The target was a glutaredoxin domain-containing protein from Sphaerotilaceae, or possibly one domain of it. Its binding site included a helix bearing Pro60, Phe61, Thr63, Gln64, Arg66, Leu67 and Arg70. Nearby loops supplied Val57 to Cys59, Glu82, Arg83 and Pro97 to Pro100, and a strand supplied Leu110.

Target sequence: MPSALTAAQRRELALFVAVVLTATLAWEGWGLWRTSQQDQALRAVVQPGDLRLISSVTCPFCTQARLRLREAQVPFSECFIERDAACAAEFQAHGAPGTPLVLVRGQAQLGFRAERVVQALQARRQAAERGR

The starting design was a helical minibinder of 91 residues: MSRGERILERMKERVDEMYEENPNPEVVAELAAKIMLKELEEEEFEAFIRAMFFSSYEGREEYRRLKSREEIRRIMEPHLTLIFLDHLLSR

The two are predicted to dock like this:
Amino acid sequence: MPSALTAAQRRELALFVAVVLTATLAWEGWGLWRTSQQDQALRAVVQPGDLRLISSVTCPFCTQARLRLREAQVPFSECFIERDAACAAEFQAHGAPGTPLVLVRGQAQLGFRAERVVQALQARRQAAERGR
Amino acid sequence: MSRGERILERMKERVDEMYEENPNPEVVAELAAKIMLKELEEEEFEAFIRAMFFSSYEGREEYRRLKSREEIRRIMEPHLTLIFLDHLLSR
Repeated sequence: MPSALTAAQRRELALFVAVVLTATLAWEGWGLWRTSQQDQALRAVVQPGDLRLISSVTCPFCTQARLRLREAQVPFSECFIERDAACAAEFQAHGAPGTPLVLVRGQAQLGFRAERVVQALQARRQAAERGR
Repeated sequence: MSRGERILERMKERVDEMYEENPNPEVVAELAAKIMLKELEEEEFEAFIRAMFFSSYEGREEYRRLKSREEIRRIMEPHLTLIFLDHLLSR
């Protein structure tokens, strides 16, 4: 009398589930490692004065960037367009594209992405080395 | 100050009260975000979401994809949790 699953089928299903769980955990571990490598790259390349955030007090992506940069111990400055008239003026001078507006040695990026910040600072270093 | 900013400030005051009763910032931030998003009346919800999403570049993209109040609330909970956590750790 066939049941829903035989003993051999249960062993095959158990092995399949174990493989899926292992692969899922390995994938999540890889993601955490990659994020840690991005944060290390930021710390290695970012110098005091390089990174400035023009932020809004209600912007959750500004908060996310701030907490990430603090946790990674990356130097940055930040101003809030609702609290600082000079900050608001600077934001308007860039066309008020939305927050956070990330200034990497004065060059604007829309939104915070660790890899874009690293690439911009590395490109400047390489250009300076070639033009020496 | 915008209506959404005033809503956020009232929320932060209430978060401070919750923290005094249970000084665990991660627990308070997460619980407050879940509770306070459910409590908002329809008009306040709209004003608050506008303040949170339309001021940010990434938020405007997320808002275009979301259709229901429940979907918006679900996406907003982790964002609001982070805002409350930052508030409590910066006190």

All structures and binding outcomes here were computed, and none was measured in an assay. Each variant was compared with the parent sequence, meaning the best design up to that point.

The substitution I7V left predicted binding about the same. Neither isoleucine nor the smaller valine made lasting contact with the target from this position in helix 1. The binder's Glu5 gained a salt bridge to target Arg83, but with no evident benefit, and the parent sequence stayed.

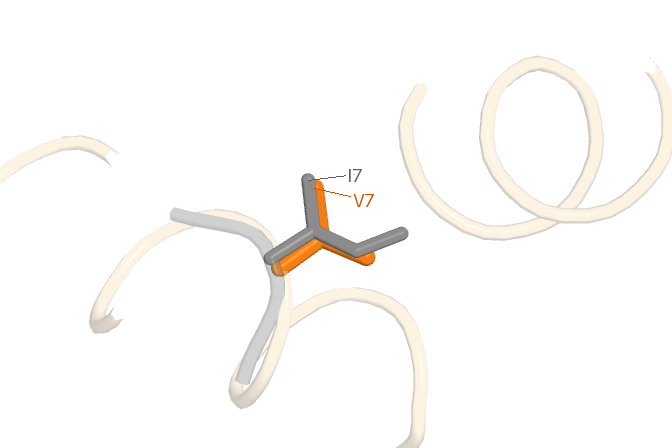
I7V, with no target residue near enough to draw; close-ups show old side chains in gray, new ones in orange and target residues in blue. Only one of the repeated predictions is pictured each time, with dashes for its possible hydrogen bonds; a bond that most other predictions lack is treated as absent in the text.

G59K+I83Y+D86Q was predicted to bind far more weakly and was dropped. In the parent sequence, Gly59 grazed target Phe61, Ile83 lay against target Pro60 and Thr63, and Asp86 formed salt bridges with target Arg66 and Arg70. The variant could not be placed reliably on the target. Added bulk or the loss of the negative charge could have been responsible, but the substitutions were not separated.

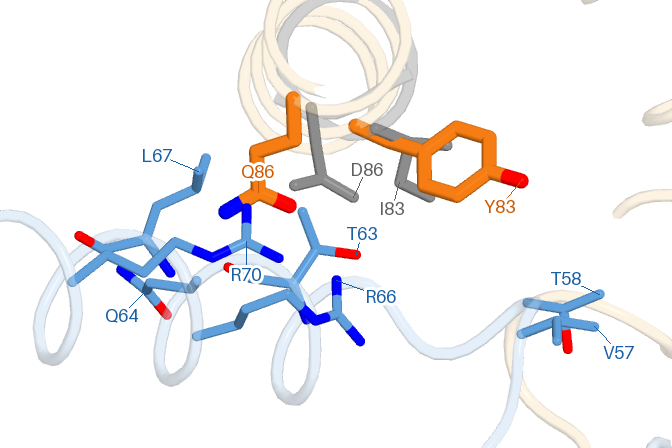
D86Q and I83Y overlaid on the parent's pose, with target residues including Thr63, Arg66 and Arg70.

With I83V, the prediction hardly moved, and the substitution was not kept. Valine in helix 5 met target Pro60 and Thr63 just as isoleucine had. Both side chains are nonpolar and branch at the beta carbon, so isoleucine's extra methyl group seemed dispensable.

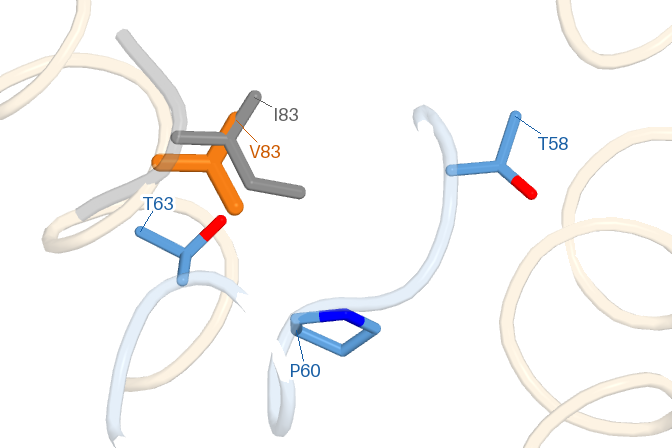
I83V beside target Thr58, Pro60 and Thr63.

M52F+R60Q+D86A came out far behind in the prediction and was discarded. The binder's Met52 had rested on target Thr58 and Pro60, and its Arg60 had hydrogen-bonded to the backbone of target Pro97. The variant had no dependable binding arrangement. A rigid ring in place of flexible methionine, a shorter reach at position 60 and the loss of Asp86's charge were all plausible causes.

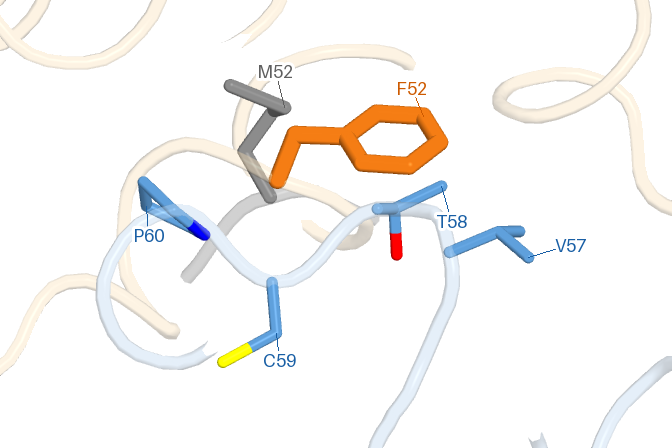
M52F overlaid on the parent's pose, near target Val57, Thr58, Cys59 and Pro60.

E58T was predicted to impair binding and was not adopted. The binder's Glu58, in helix 4, had lain against target Phe61, whereas the threonine variant had no well-defined placement. Glutamate's methylene groups can cover part of an aromatic ring. Threonine, being shorter and less favorable in a helix, may have served poorly here.

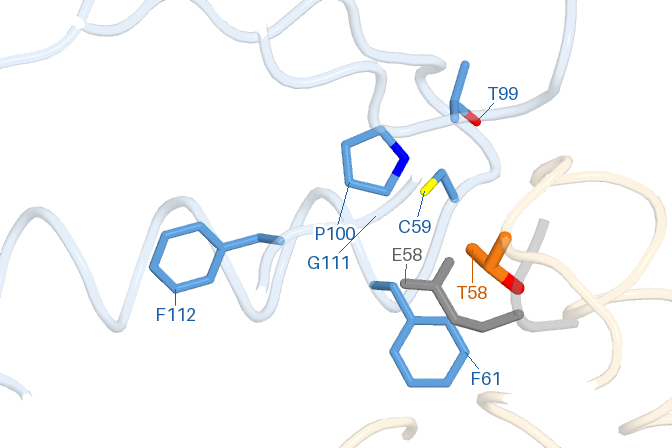
E58T with target residues including Cys59, Phe61, Thr99 and Phe112.

E58K+I83M+D86V was expected to be a much weaker binder and was set aside. It reversed the charge beside target Phe61, changed the shape of the side chain on target Pro60 and Thr63, and removed the partner of target Arg66 and Arg70. Its position on the target was uncertain, and no single substitution could be blamed.

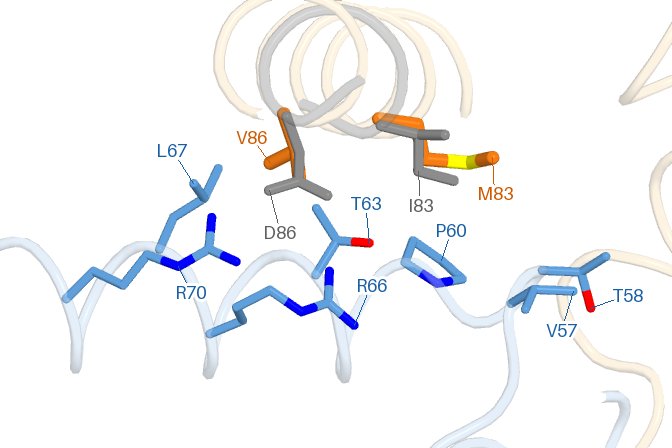
D86V and I83M overlaid on the parent's pose, with target residues including Pro60, Thr63, Arg66 and Arg70.

E5D+Y57F+H79F also fell far behind in the prediction, leaving the parent sequence in place. The binder's Glu5 had sat against the like-charged target Glu82, its Tyr57 against target Leu110, and its His79 against target Pro60 and Phe61. The substitutions shortened an acid and stripped the polar groups from two rings. No trustworthy complex emerged to show which mattered.

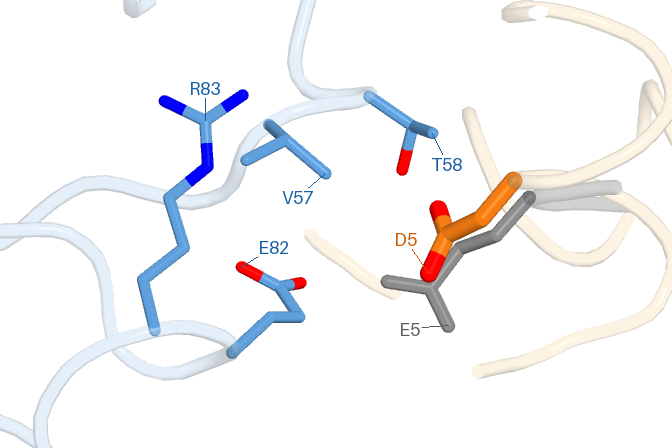
E5D near target Val57, Thr58, Glu82 and Arg83.

I75K was predicted to bind more tightly and became the parent sequence. Neither the old nor the new side chain, in helix 5, touched the target consistently, so contacts did not explain the gain. Lysine generally suits helices better than isoleucine does, which may have helped indirectly.

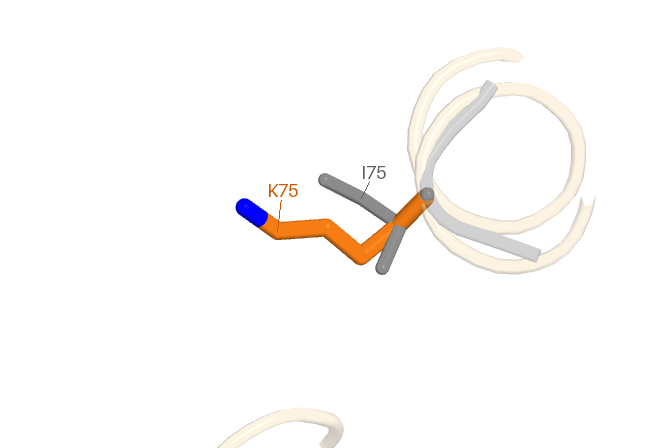
I75K, with no target residue close enough to be shown.

For E62I, predicted binding was far weaker, and the substitution was rejected. The binder's Glu62, in helix 4, had only brushed target Phe61, yet with isoleucine the binder had no clear placement. So light a contact hardly accounted for the loss. The glutamate may instead have supported the local structure or charge balance.

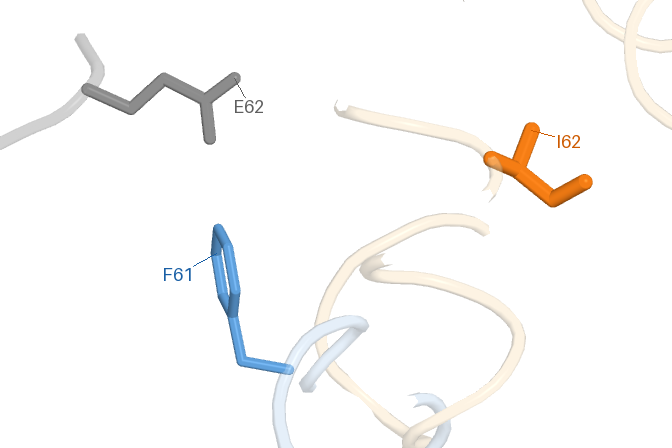
E62I overlaid on the parent's pose, next to target Phe61.

E5V+M52N+D86Y was predicted to impair binding severely and was not retained. In this parent sequence, Glu5 touched target Val57 and Glu82 and formed a salt bridge with target Arg83. The variant, which could not be modelled convincingly on the target, lacked both that acid and Asp86. It also put a polar amide where Met52 had met target Thr58 and Pro60. Any of these changes could have contributed.

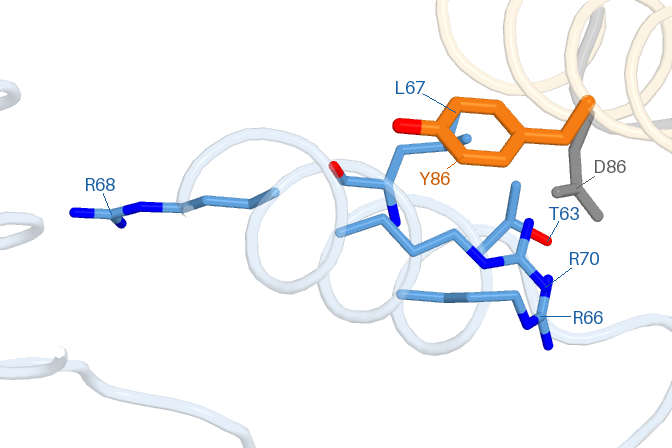
D86Y overlaid on the parent's pose, with target residues including Arg66, Leu67 and Arg70.

R6E+L31E+I83M came out ahead in the prediction, and all three substitutions were carried forward. Binder positions 6 and 31, in helices 1 and 2, had no persistent target contact before or after. Met83 kept isoleucine's contacts with target Pro60 and Thr63 and also reached target Thr58. The binder became more negative as well, so this variant alone could not locate the benefit.

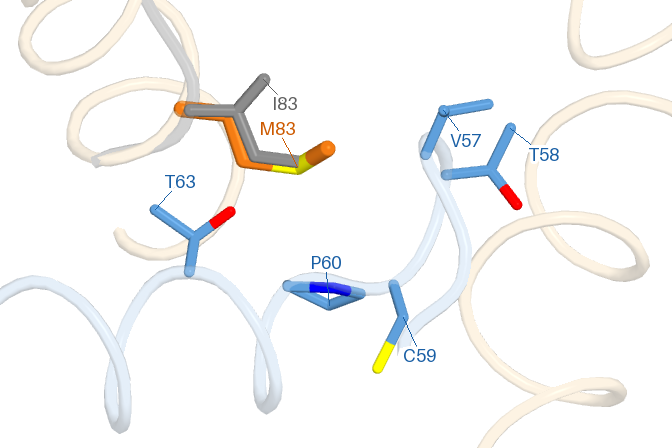
I83M with target Val57, Thr58, Cys59, Pro60 and Thr63.

L8Q was expected to be a far weaker binder, so leucine stayed. Both side chains reached target Thr58 from helix 1. The loss therefore probably reflected the nature of the contact: burying an amide is costly unless it finds hydrogen-bond partners, whereas leucine needs none.

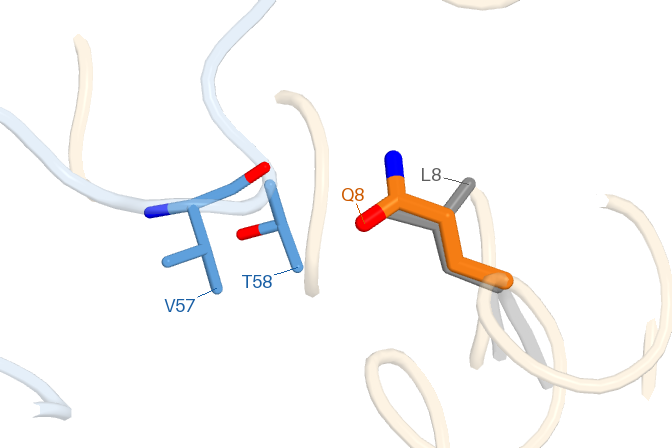
L8Q beside target Val57 and Thr58.

M52I+R60N+E62L was predicted to bind much more weakly and was abandoned. The binder's Met52 had touched target Pro60, its Arg60 had bonded to the backbone of target Pro97, and its Glu62 had skimmed target Phe61. No reliable arrangement was found for the variant. Leucine at position 62 echoed the unfavorable E62I, although branching at 52 or shortening at 60 could also have hurt.

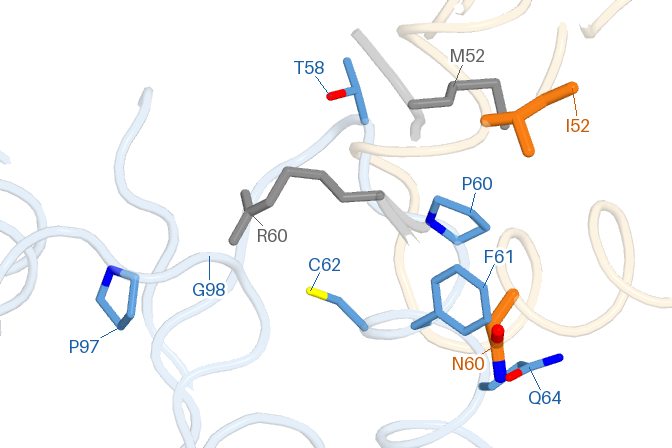
R60N and M52I overlaid on the parent's pose, with target residues including Thr58, Pro60, Phe61 and Pro97.

M83I was predicted to improve binding and gave the new parent sequence. The restored isoleucine contacted target Pro60 and Thr63 but gave up methionine's reach to target Thr58. Elsewhere, the binder's Glu9 gained a salt bridge to target Arg83, while its Ser55 lost one of its hydrogen bonds to target Thr99. A compact, less flexible side chain apparently fitted better. This reversal also implied that the earlier gain had come from R6E+L31E, though it did not distinguish between the two.

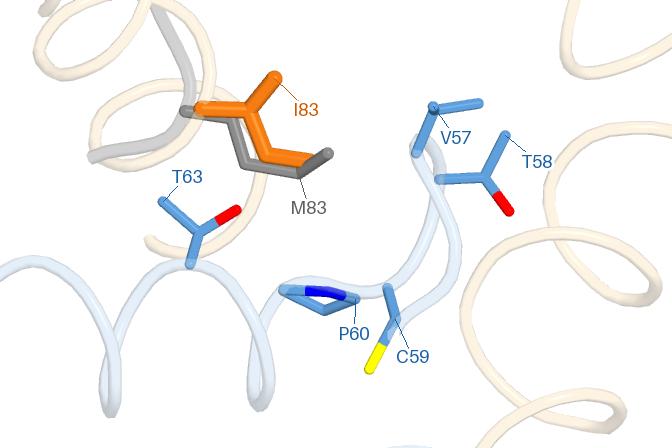
M83I with target Val57, Thr58, Cys59, Pro60 and Thr63.

A51N finished far behind in the prediction and was not kept. Like alanine, asparagine in helix 3 touched target Thr58 and held a backbone hydrogen bond to it, and the binder's Ser55 even regained its bond to target Thr99. The contacts thus offered no explanation. A larger, polar side chain may have been hard to accommodate so close to the target's loop.

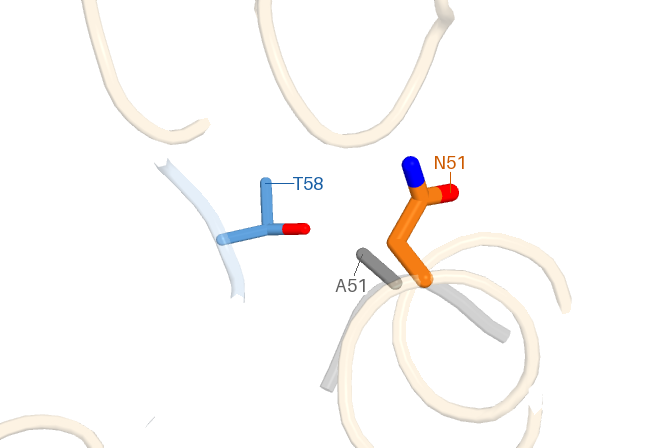
A51N next to target Thr58.

K12L made no appreciable difference to predicted binding, and the parent sequence was unchanged. Neither lysine nor leucine at this position in helix 1 engaged the target steadily, consistent with its tolerance of very different chemistry.

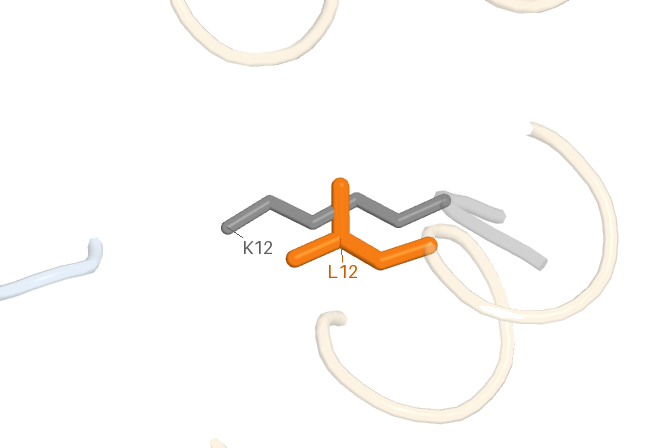
K12L, with no target residue within drawing distance.

The best design overall carried R6E+L31E+I75K, with isoleucine restored at position 83. It was predicted to bind far more tightly than the starting design, through a confidently modelled interface, although none of the altered residues made lasting contact with the target.

Final sequence: MSRGEEILERMKERVDEMYEENPNPEVVAEEAAKIMLKELEEEEFEAFIRAMFFSSYEGREEYRRLKSREEIRRKMEPHLTLIFLDHLLSR

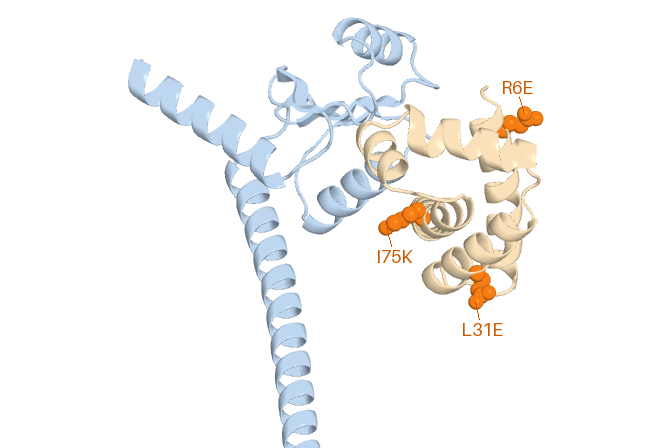
The final complex, with the target in pale blue, the binder in pale orange and side chains that differ from the start as orange spheres.

For this target, the predictions favored nonpolar cover around its Thr58, Pro60 and Thr63: leucine at binder position 8, a small alanine at 51, and isoleucine or valine at 83, where methionine fell behind isoleucine. They disfavored the polar amides tried at 8 and 51. Near target Phe61, they favored glutamate at binder positions 58 and 62 over threonine and isoleucine, respectively.

The favored interface also paired binder Asp86 with target Arg66 and Arg70, and binder Glu5 and Glu9 with target Arg83. The binder's Ser55 and Tyr57 made backbone hydrogen bonds with target Thr99, its Arg60 bonded to the backbone of target Pro97, and its Met52, His79 and Leu82 lay along the target's helix. These roles were less certain, because the residues were changed only in combinations or not at all, but every variant that replaced Met52, Arg60 or Asp86 fared far worse. Overall, the predictions favored preserving this contact surface, with charged side chains away from it at binder position 75 and at the pair 6 and 31.